# Minibinder mutations against ribosomal protein bL25

The target was the L25 domain-containing protein bL25 from Actinomycetota, a component of the large ribosomal subunit.

Target sequence: MALFKLVAQERSEFGKGAARRARREGLVPAVVYGQGGVASHVAVDAHELQLALRDAKGIIEISVAGKTLSCAAKDVQRDYIRNSVKHVDLVVLTPAEVSARSAS

The starting design was a helical minibinder of 65 residues: SRERRLRAILHLYISGDDEFDRLAQTLTEDEAREVVRIARREHGEPAARSFRRAAREVFEAARRQ

The predicted pose of the binder on its target:
Amino acid sequence: MALFKLVAQERSEFGKGAARRARREGLVPAVVYGQGGVASHVAVDAHELQLALRDAKGIIEISVAGKTLSCAAKDVQRDYIRNSVKHVDLVVLTPAEVSARSAS
Amino acid sequence: SRERRLRAILHLYISGDDEFDRLAQTLTEDEAREVVRIARREHGEPAARSFRRAAREVFEAARRQ
Repeated sequence: MALFKLVAQERSEFGKGAARRARREGLVPAVVYGQGGVASHVAVDAHELQLALRDAKGIIEISVAGKTLSCAAKDVQRDYIRNSVKHVDLVVLTPAEVSARSAS
Repeated sequence: SRERRLRAILHLYISGDDEFDRLAQTLTEDEAREVVRIARREHGEPAARSFRRAAREVFEAARRQ
């Protein structure tokens, strides 16, 4: 279906202060699960993420550290006062899952 | 369950949620150590180290109260 390529940066700092700094820079903290092993921690462009989230079946492609990952949004936390995304959990899609979404 | 609560608190930390400090204060030292083990297993050593420092600071601030 729709493919959304998001600009991403690797996160190395955690906690509310680091997350607030990322959001002030127009980024949203994200955790990427499903690669086997430990989760990856990135910050993605807030505007691009908001657009991608409008399509529930969209594929979110993230490029970080020389790797490209096809993901789906799993858990979205929103700030309803600011009408913005505070953080998102992304799950890496298998090739079969990517094919299924692309065929529809 | 106890594990579900600990994972939720870890998720608040990783996500940078403002509620982390309040809920971290409810952890016992044994529970904080368990969260560190979960963080190391699922998020890696840098994240686990970061959580341990943050939790220790919360405990030390609470002891001064």

The site spanned a target loop (R11 to G15), the basic helix after it (K16, A19, R20, R23), strand residues including V31, H41, Q77, K86, H87 and D89, and nearby A39 and D75. All structures and binding outcomes here were computed by structure prediction, and none was measured. Mutations always refer to the binder, and each mutant was built on the running best, initially the starting design.

## 1. Y13→F + S50→F

Binder Y13, in helix 1, lay against target F14 and G15, while S50, in helix 4, only grazed target F14. Benchmarked against the running best, the variant ranked lower for predicted binding and was dropped. F13 kept the tyrosine's contacts, and F50 met target E13 and F14. Added aromatic contact brought no gain, for reasons the contacts did not reveal.

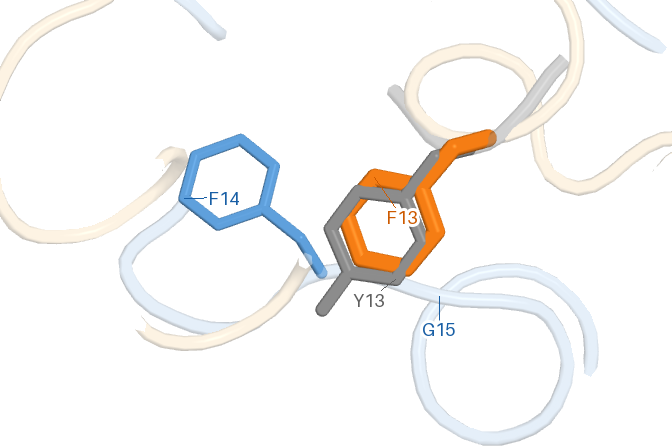
Y13→F beside target F14 and G15, with the old side chain gray, the new one orange and target residues blue. In every panel, a dashed line is a polar contact in that particular model; the discussion ignores those that don't recur across predictions.

## 2. Y13→E + E42→Q

Binder Y13 rested on target F14 and G15, and E42, in helix 3, shared a backbone hydrogen bond with target A39. In silico, Y13→E + E42→Q raised affinity, and the mutant became the running best. Binder E13 bonded backbone to backbone with target G15, Q42 kept the old bond, and S50 settled against target F14. Removing the ring may have let the backbones approach, though neither mutation was isolated.

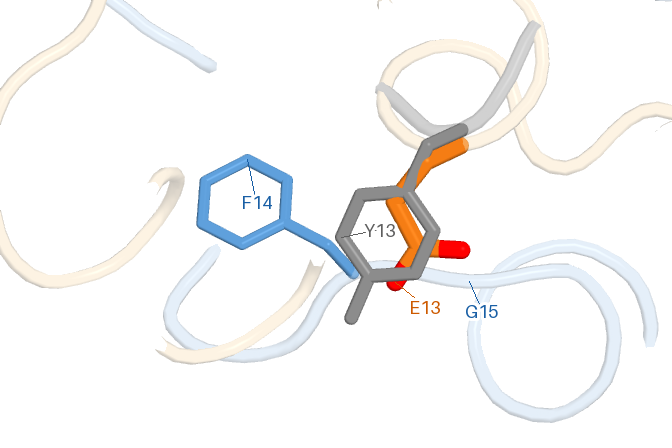
Y13→E with target F14 and G15.

## 3. H11→K + S50→N

Binder H11, in helix 1, hydrogen-bonded to target Q77 and D89, and S50 leaned on target F14. Binding was evaluated for H11→K + S50→N, which hurt it greatly in the prediction, so neither was kept. K11 formed salt bridges with target D75 and D89, and N50 still touched target F14. However, binder E13 and I14 lost their hold on target R11, F14 and G15, which probably outweighed the new charge pairing.

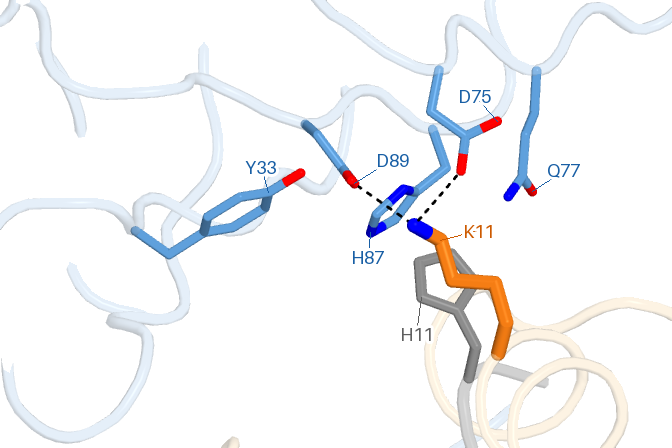
H11→K among target Y33, D75, Q77, H87 and D89.

## 4. H11→K + I14→Y + S50→N

This mutant repeated the previous pair and also replaced binder I14, which touched target F14 and bonded through its backbone to target R11. For predicted binding, the combination was harmful and was discarded. Y14 reached target V31, H41 and H87 but gave up the isoleucine's loop contacts, and binder E13 switched its backbone bond from target G15 to K16. The loss was smaller than in mutant 3, suggesting that tyrosine partly compensated.

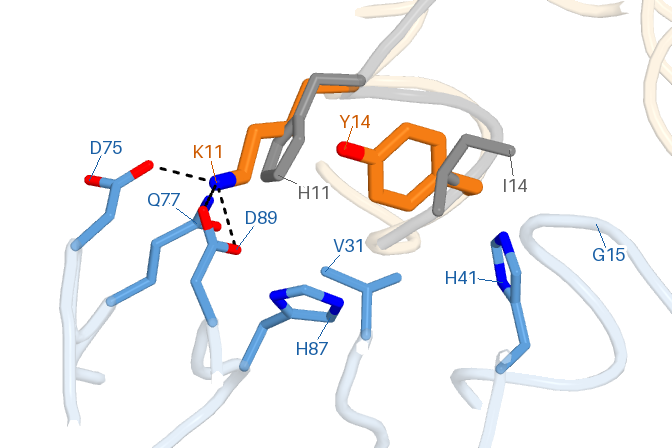
I14→Y and H11→K with target G15, V31, H41, D75, Q77, H87 and D89.

## 5. S15→V + D21→E

Binder S15, at the end of helix 1, sat against target H87, its backbone bonded to target R23. D21, in helix 2, paired with target K16. Against the running best, the variant ranked far lower for predicted binding and was set aside. It could not be placed reliably on the target. Branched valine may have fitted the serine's space poorly, though the longer acid could also have contributed.

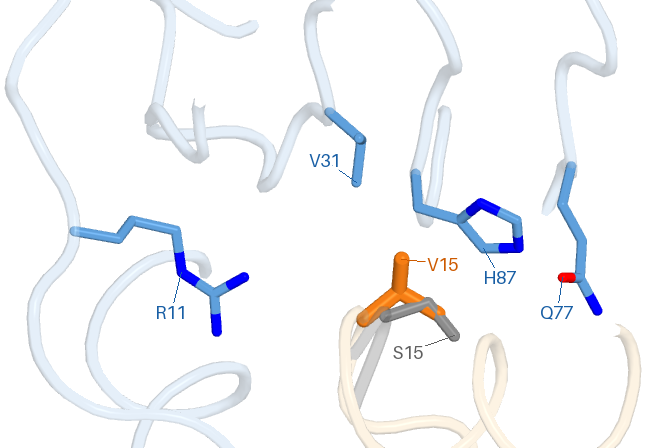
S15→V near target R11, V31, Q77 and H87.

## 6. E13→W + G16→H

Binder E13 held the backbone bond to target G15, and loop residue G16 brushed target G15, K16, A19 and R23. In silico, E13→W + G16→H sharply lowered affinity, leaving the running best unchanged. W13 met target F14, while H16 bonded to target R11 and touched A19 and P29. The backbone bonds to target R11, G15 and R23 all disappeared, suggesting that the added bulk displaced helix 1.

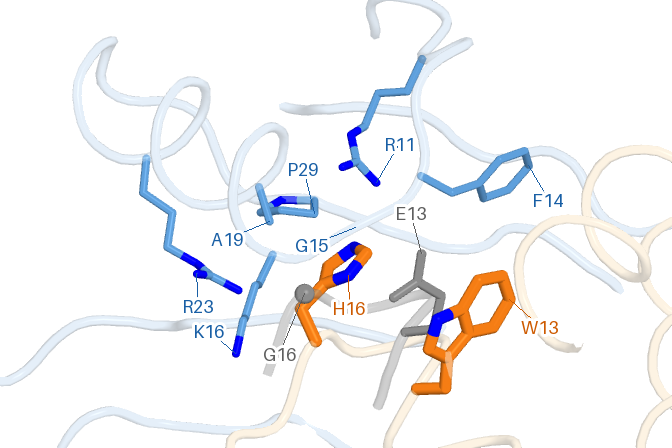
G16→H and E13→W with target R11, F14, G15, K16, A19, R23 and P29.

## 7. S15→L + G16→K + P46→F

Binder S15 contacted target R23 and H87, G16 skimmed the basic helix, and P46, in helix 4, grazed target F14. Modelled binding was evaluated for the triple mutant and suffered badly, so it was dropped. No trustworthy arrangement emerged. All three residues had grown, and the lysine plausibly faced repulsion from target K16 and R23.

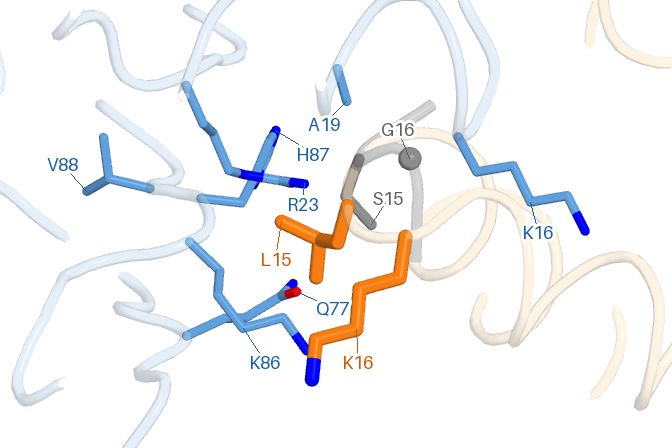
S15→L and G16→K, laid onto the earlier design's pose, with target K16, A19, R23, Q77, K86, H87 and V88.

## 8. S15→Y + S50→P

Binder S15 lay against target H87, and S50 against target F14. For predicted binding, S15→Y + S50→P was very harmful and was not retained. The complex was too uncertain for contacts to be read. Tyrosine may have been too large, and proline, which lacks a backbone NH, may have disrupted helix 4.

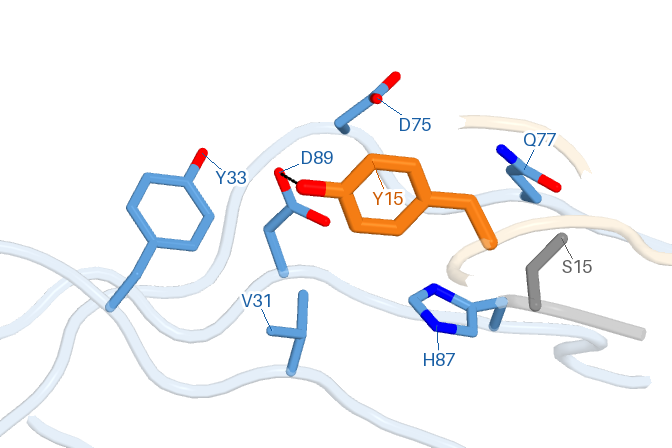
S15→Y near target V31, Y33, D75, Q77, H87 and D89.

## 9. E13→D + Q42→A

Binder E13 and Q42 made backbone bonds to target G15 and A39, respectively. Benchmarked against the running best, the variant ranked far lower for predicted binding and was discarded. Its placement was unreliable, so contacts offered no explanation. Aspartate favors helices less than glutamate does, which might have unsettled helix 1.

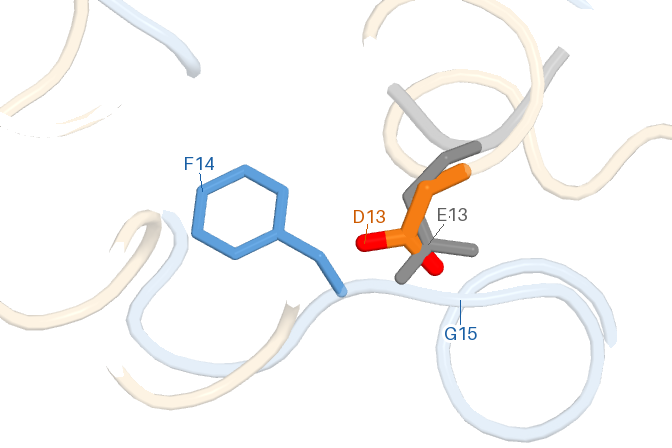
E13→D beside target F14 and G15.

## 10. H11→K + Q42→E

Binder H11 hydrogen-bonded to target Q77 and D89, and Q42 to the backbone of target A39. In silico, H11→K + Q42→E raised affinity, and both were carried forward. K11 bridged target D75 and D89, the restored E42 kept its backbone bond, and binder I14 gained contact with target H41. Lysine's long, positive side chain likely suited this acidic patch, and unlike in mutants 3 and 4, the loop contacts survived. Its share of the gain was not isolated.

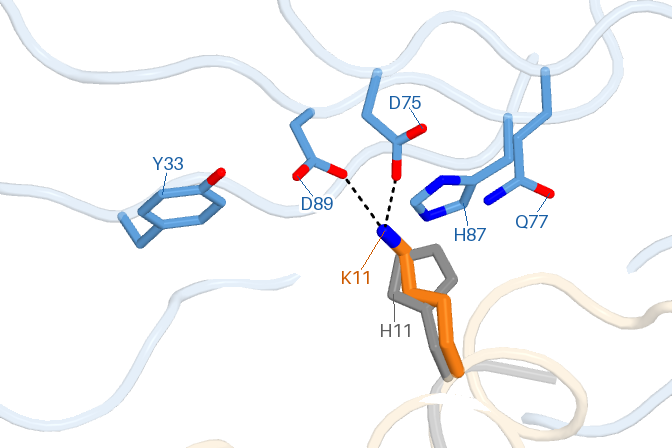
H11→K with target Y33, D75, Q77, H87 and D89.

## 11. S15→D + G16→E

Binder S15 now bonded to target Q77 as well as R23 and rested on H87, while G16 skirted the basic helix. Binding was evaluated for S15→D + G16→E, which was predicted to hurt it severely and was dropped. No dependable pose was found. Acids might seem suited to this positive surface, but room may have mattered more than charge.

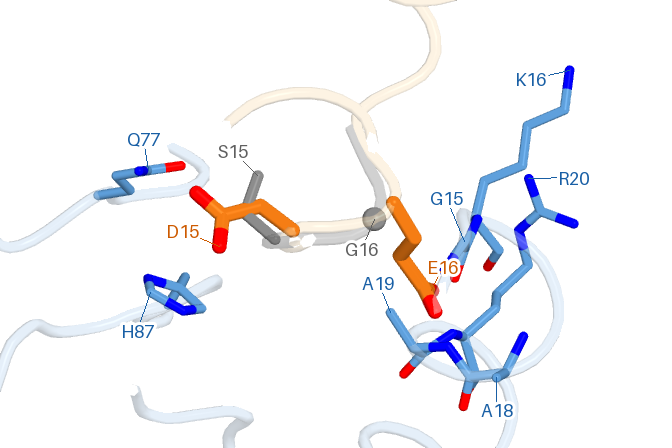
G16→E and S15→D, laid onto the earlier design's pose, with target G15, K16, A18, A19, R20, Q77 and H87.

## 12. E19→A + S50→N

Binder E19, in helix 2, had no lasting contact with the target, and S50 touched target F14. For modelled binding, E19→A + S50→N was strongly harmful and was abandoned. A19 of the binder stayed off the interface, and N50 and P46 lay against target F14. Binder E13 and I14 lost their loop contacts as in mutant 3, hinting that asparagine disturbed the loop in these surroundings.

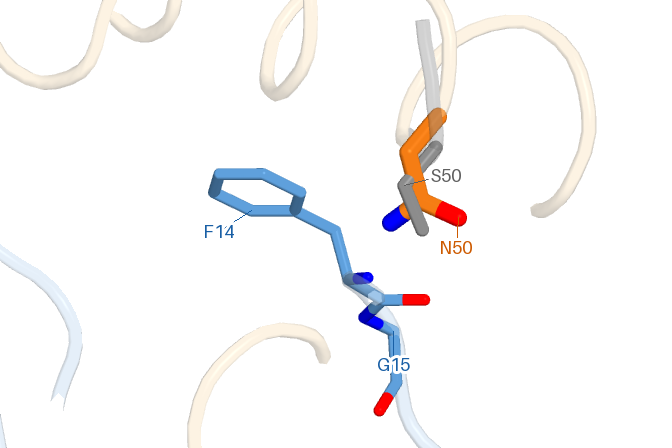
S50→N beside target F14 and G15.

## 13. E13→Q + I14→V

Binder E13 bonded to target G15, while I14 bonded to target R11 and touched F14 and H41. Compared with the running best, the variant ranked lower for predicted binding and was not kept. Both replacements preserved these contacts, leaving the decline unexplained. A lost negative charge near the basic helix or valine's smaller surface could have been responsible.

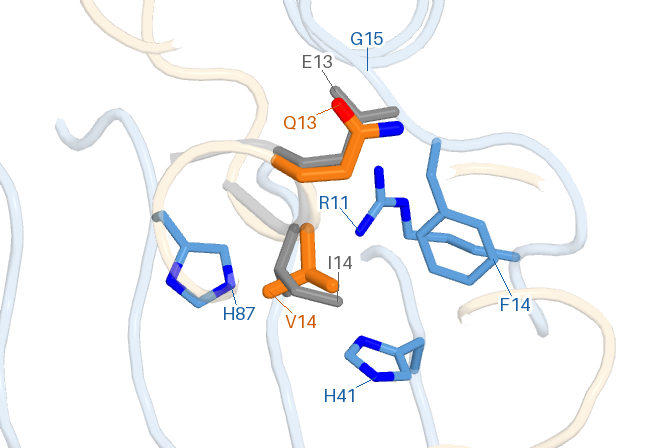
I14→V and E13→Q with target R11, F14, G15, H41 and H87.

## 14. L12→A + D17→S + S50→N

Binder L12, in helix 1, made no consistent target contact, loop residue D17 formed a salt bridge with target K86, and S50 touched target F14. In silico, the three mutations greatly lowered affinity and were discarded. A12 stayed clear of the target, S17 only brushed target K16 and K86, and N50 remained against target F14. Binder E13 and I14 again released the loop, a loss probably compounded by the missing salt bridge.

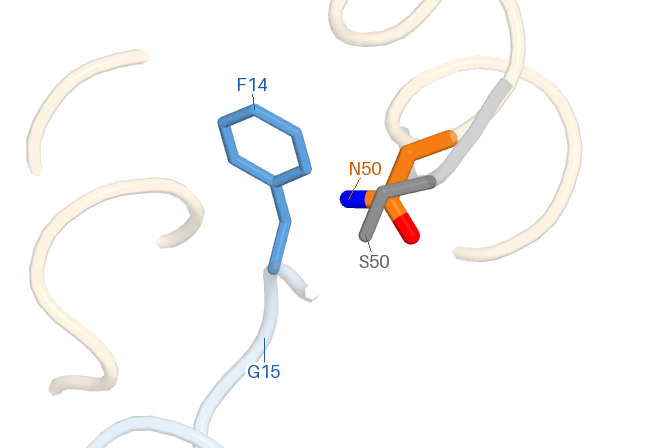
S50→N with target F14 and G15.

## 15. E13→W + A47→I

Binder E13 bonded to target G15, and A47, in helix 4, sat against target F14. Predicted binding was evaluated for E13→W + A47→I, which hurt it heavily, so the running best stood. The binder found no convincing position. Two larger side chains may have crowded the loop from both helices.

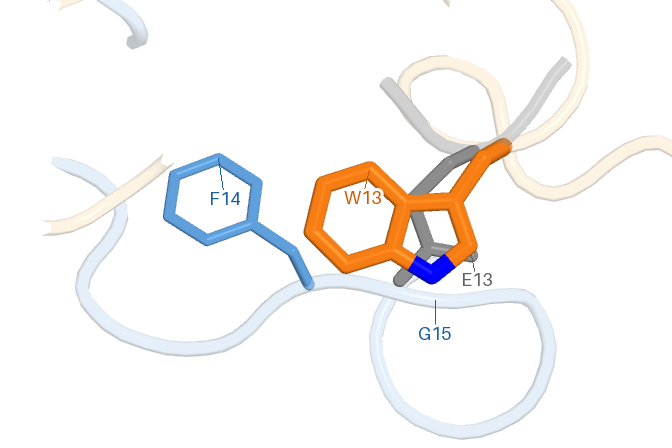
E13→W near target F14 and G15.

## 16. I14→Y + P46→V + S50→N

Binder I14 contacted target R11, F14 and H41, P46 grazed target S12 and F14, and S50 touched target F14. For predicted binding, the combination was highly beneficial and became the running best. Y14 kept the isoleucine's contacts and extended to target V31 and H87. V46 rested on target S12, and N50 hydrogen-bonded to the backbone of target S12 and F14.

Those amide bonds were absent from earlier N50 mutants, all of which retained P46. Valine may have let helix 4 seat the asparagine while tyrosine linked loop and strands. No mutation could be credited alone, and even mutant 4 differed at both binder positions 42 and 46.

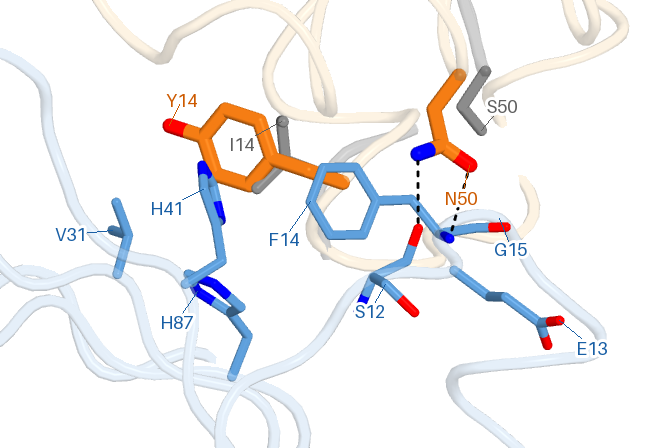
I14→Y and S50→N with target S12, E13, F14, G15, V31, H41 and H87.

## 17. S15→I + N50→S

Binder S15 contacted target R23 and H87, and N50 bonded to the backbone of target S12 and F14. Benchmarked against the running best, the variant ranked far lower for predicted binding and was dropped. I15 kept the serine's contacts and touched target Q77. S50 still met target F14 but made neither hydrogen bond, and binder V46 and E13 lost contact with target S12 and F14, respectively. Serine was probably too short to replace the amide, though isoleucine may also have cost something.

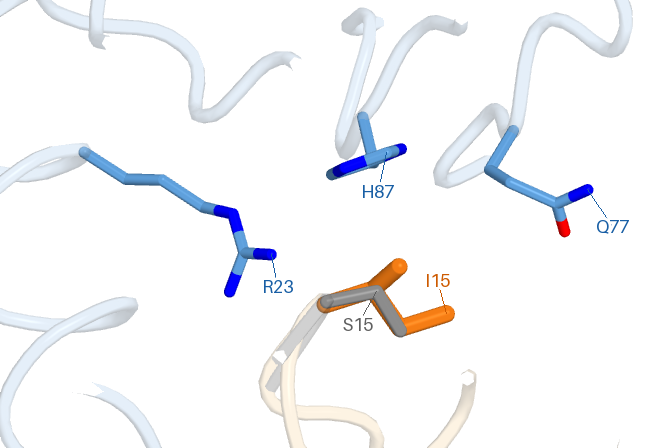
S15→I with target R23, Q77 and H87.

## 18. E42→A + N50→Q

Binder E42 bonded to the backbone of target A39, and N50 to that of target S12 and F14. In silico, E42→A + N50→Q lowered affinity substantially and was not adopted. A42 kept its bond, but Q50 bonded only to target F14, and binder E13 and Y14 lost their backbone bonds to target G15 and R11. The longer amide may have shifted the loop, although the lost charge at binder position 42 could also have mattered.

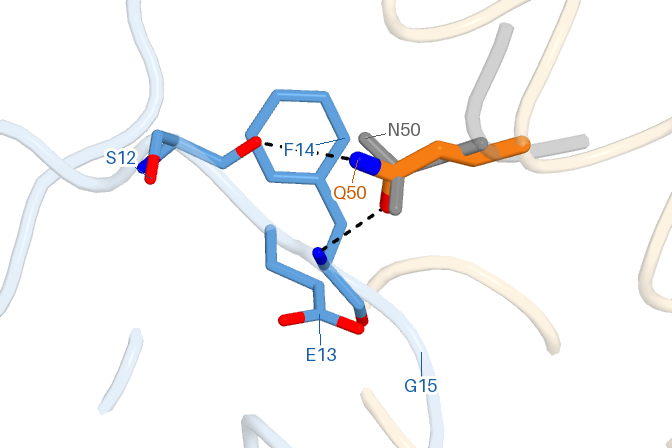
N50→Q with target S12, E13, F14 and G15.

## What the predictions favored

Mutant 16 was the best overall, with a confidently modelled interface and far better predicted binding than the start. It carried H11→K + Y13→E + I14→Y + P46→V + S50→N.

Final sequence: SRERRLRAILKLEYSGDDEFDRLAQTLTEDEAREVVRIARREHGEVAARNFRRAAREVFEAARRQ

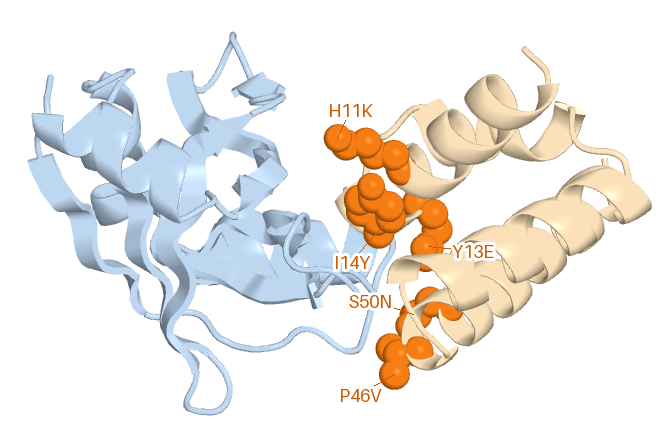
The final complex, with the target pale blue, the binder pale orange and side chains that differ from the start as orange spheres.

The predictions favored a close grip on the target loop from R11 to G15. Binder glutamate 13 and tyrosine 14 held it through backbone bonds, with the aromatic ring also covering target V31, H41 and H87. Asparagine 50 bonded to the loop's backbone, but was favored only alongside tyrosine 14 and valine 46.

Around this core, the favored design matched charges: binder K11 faced target D75 and D89, while binder D18 and D21 faced target R20 and K16. Binder E42 and H43 secured target A39 and H41.

Every mutant that enlarged binder S15 or G16 fared far worse in the predictions, as did those with tryptophan or aspartate at 13, though each carried other mutations. The results argued for keeping positions 15 and 16 small and for avoiding new contacts that cost backbone hydrogen bonds to the target loop.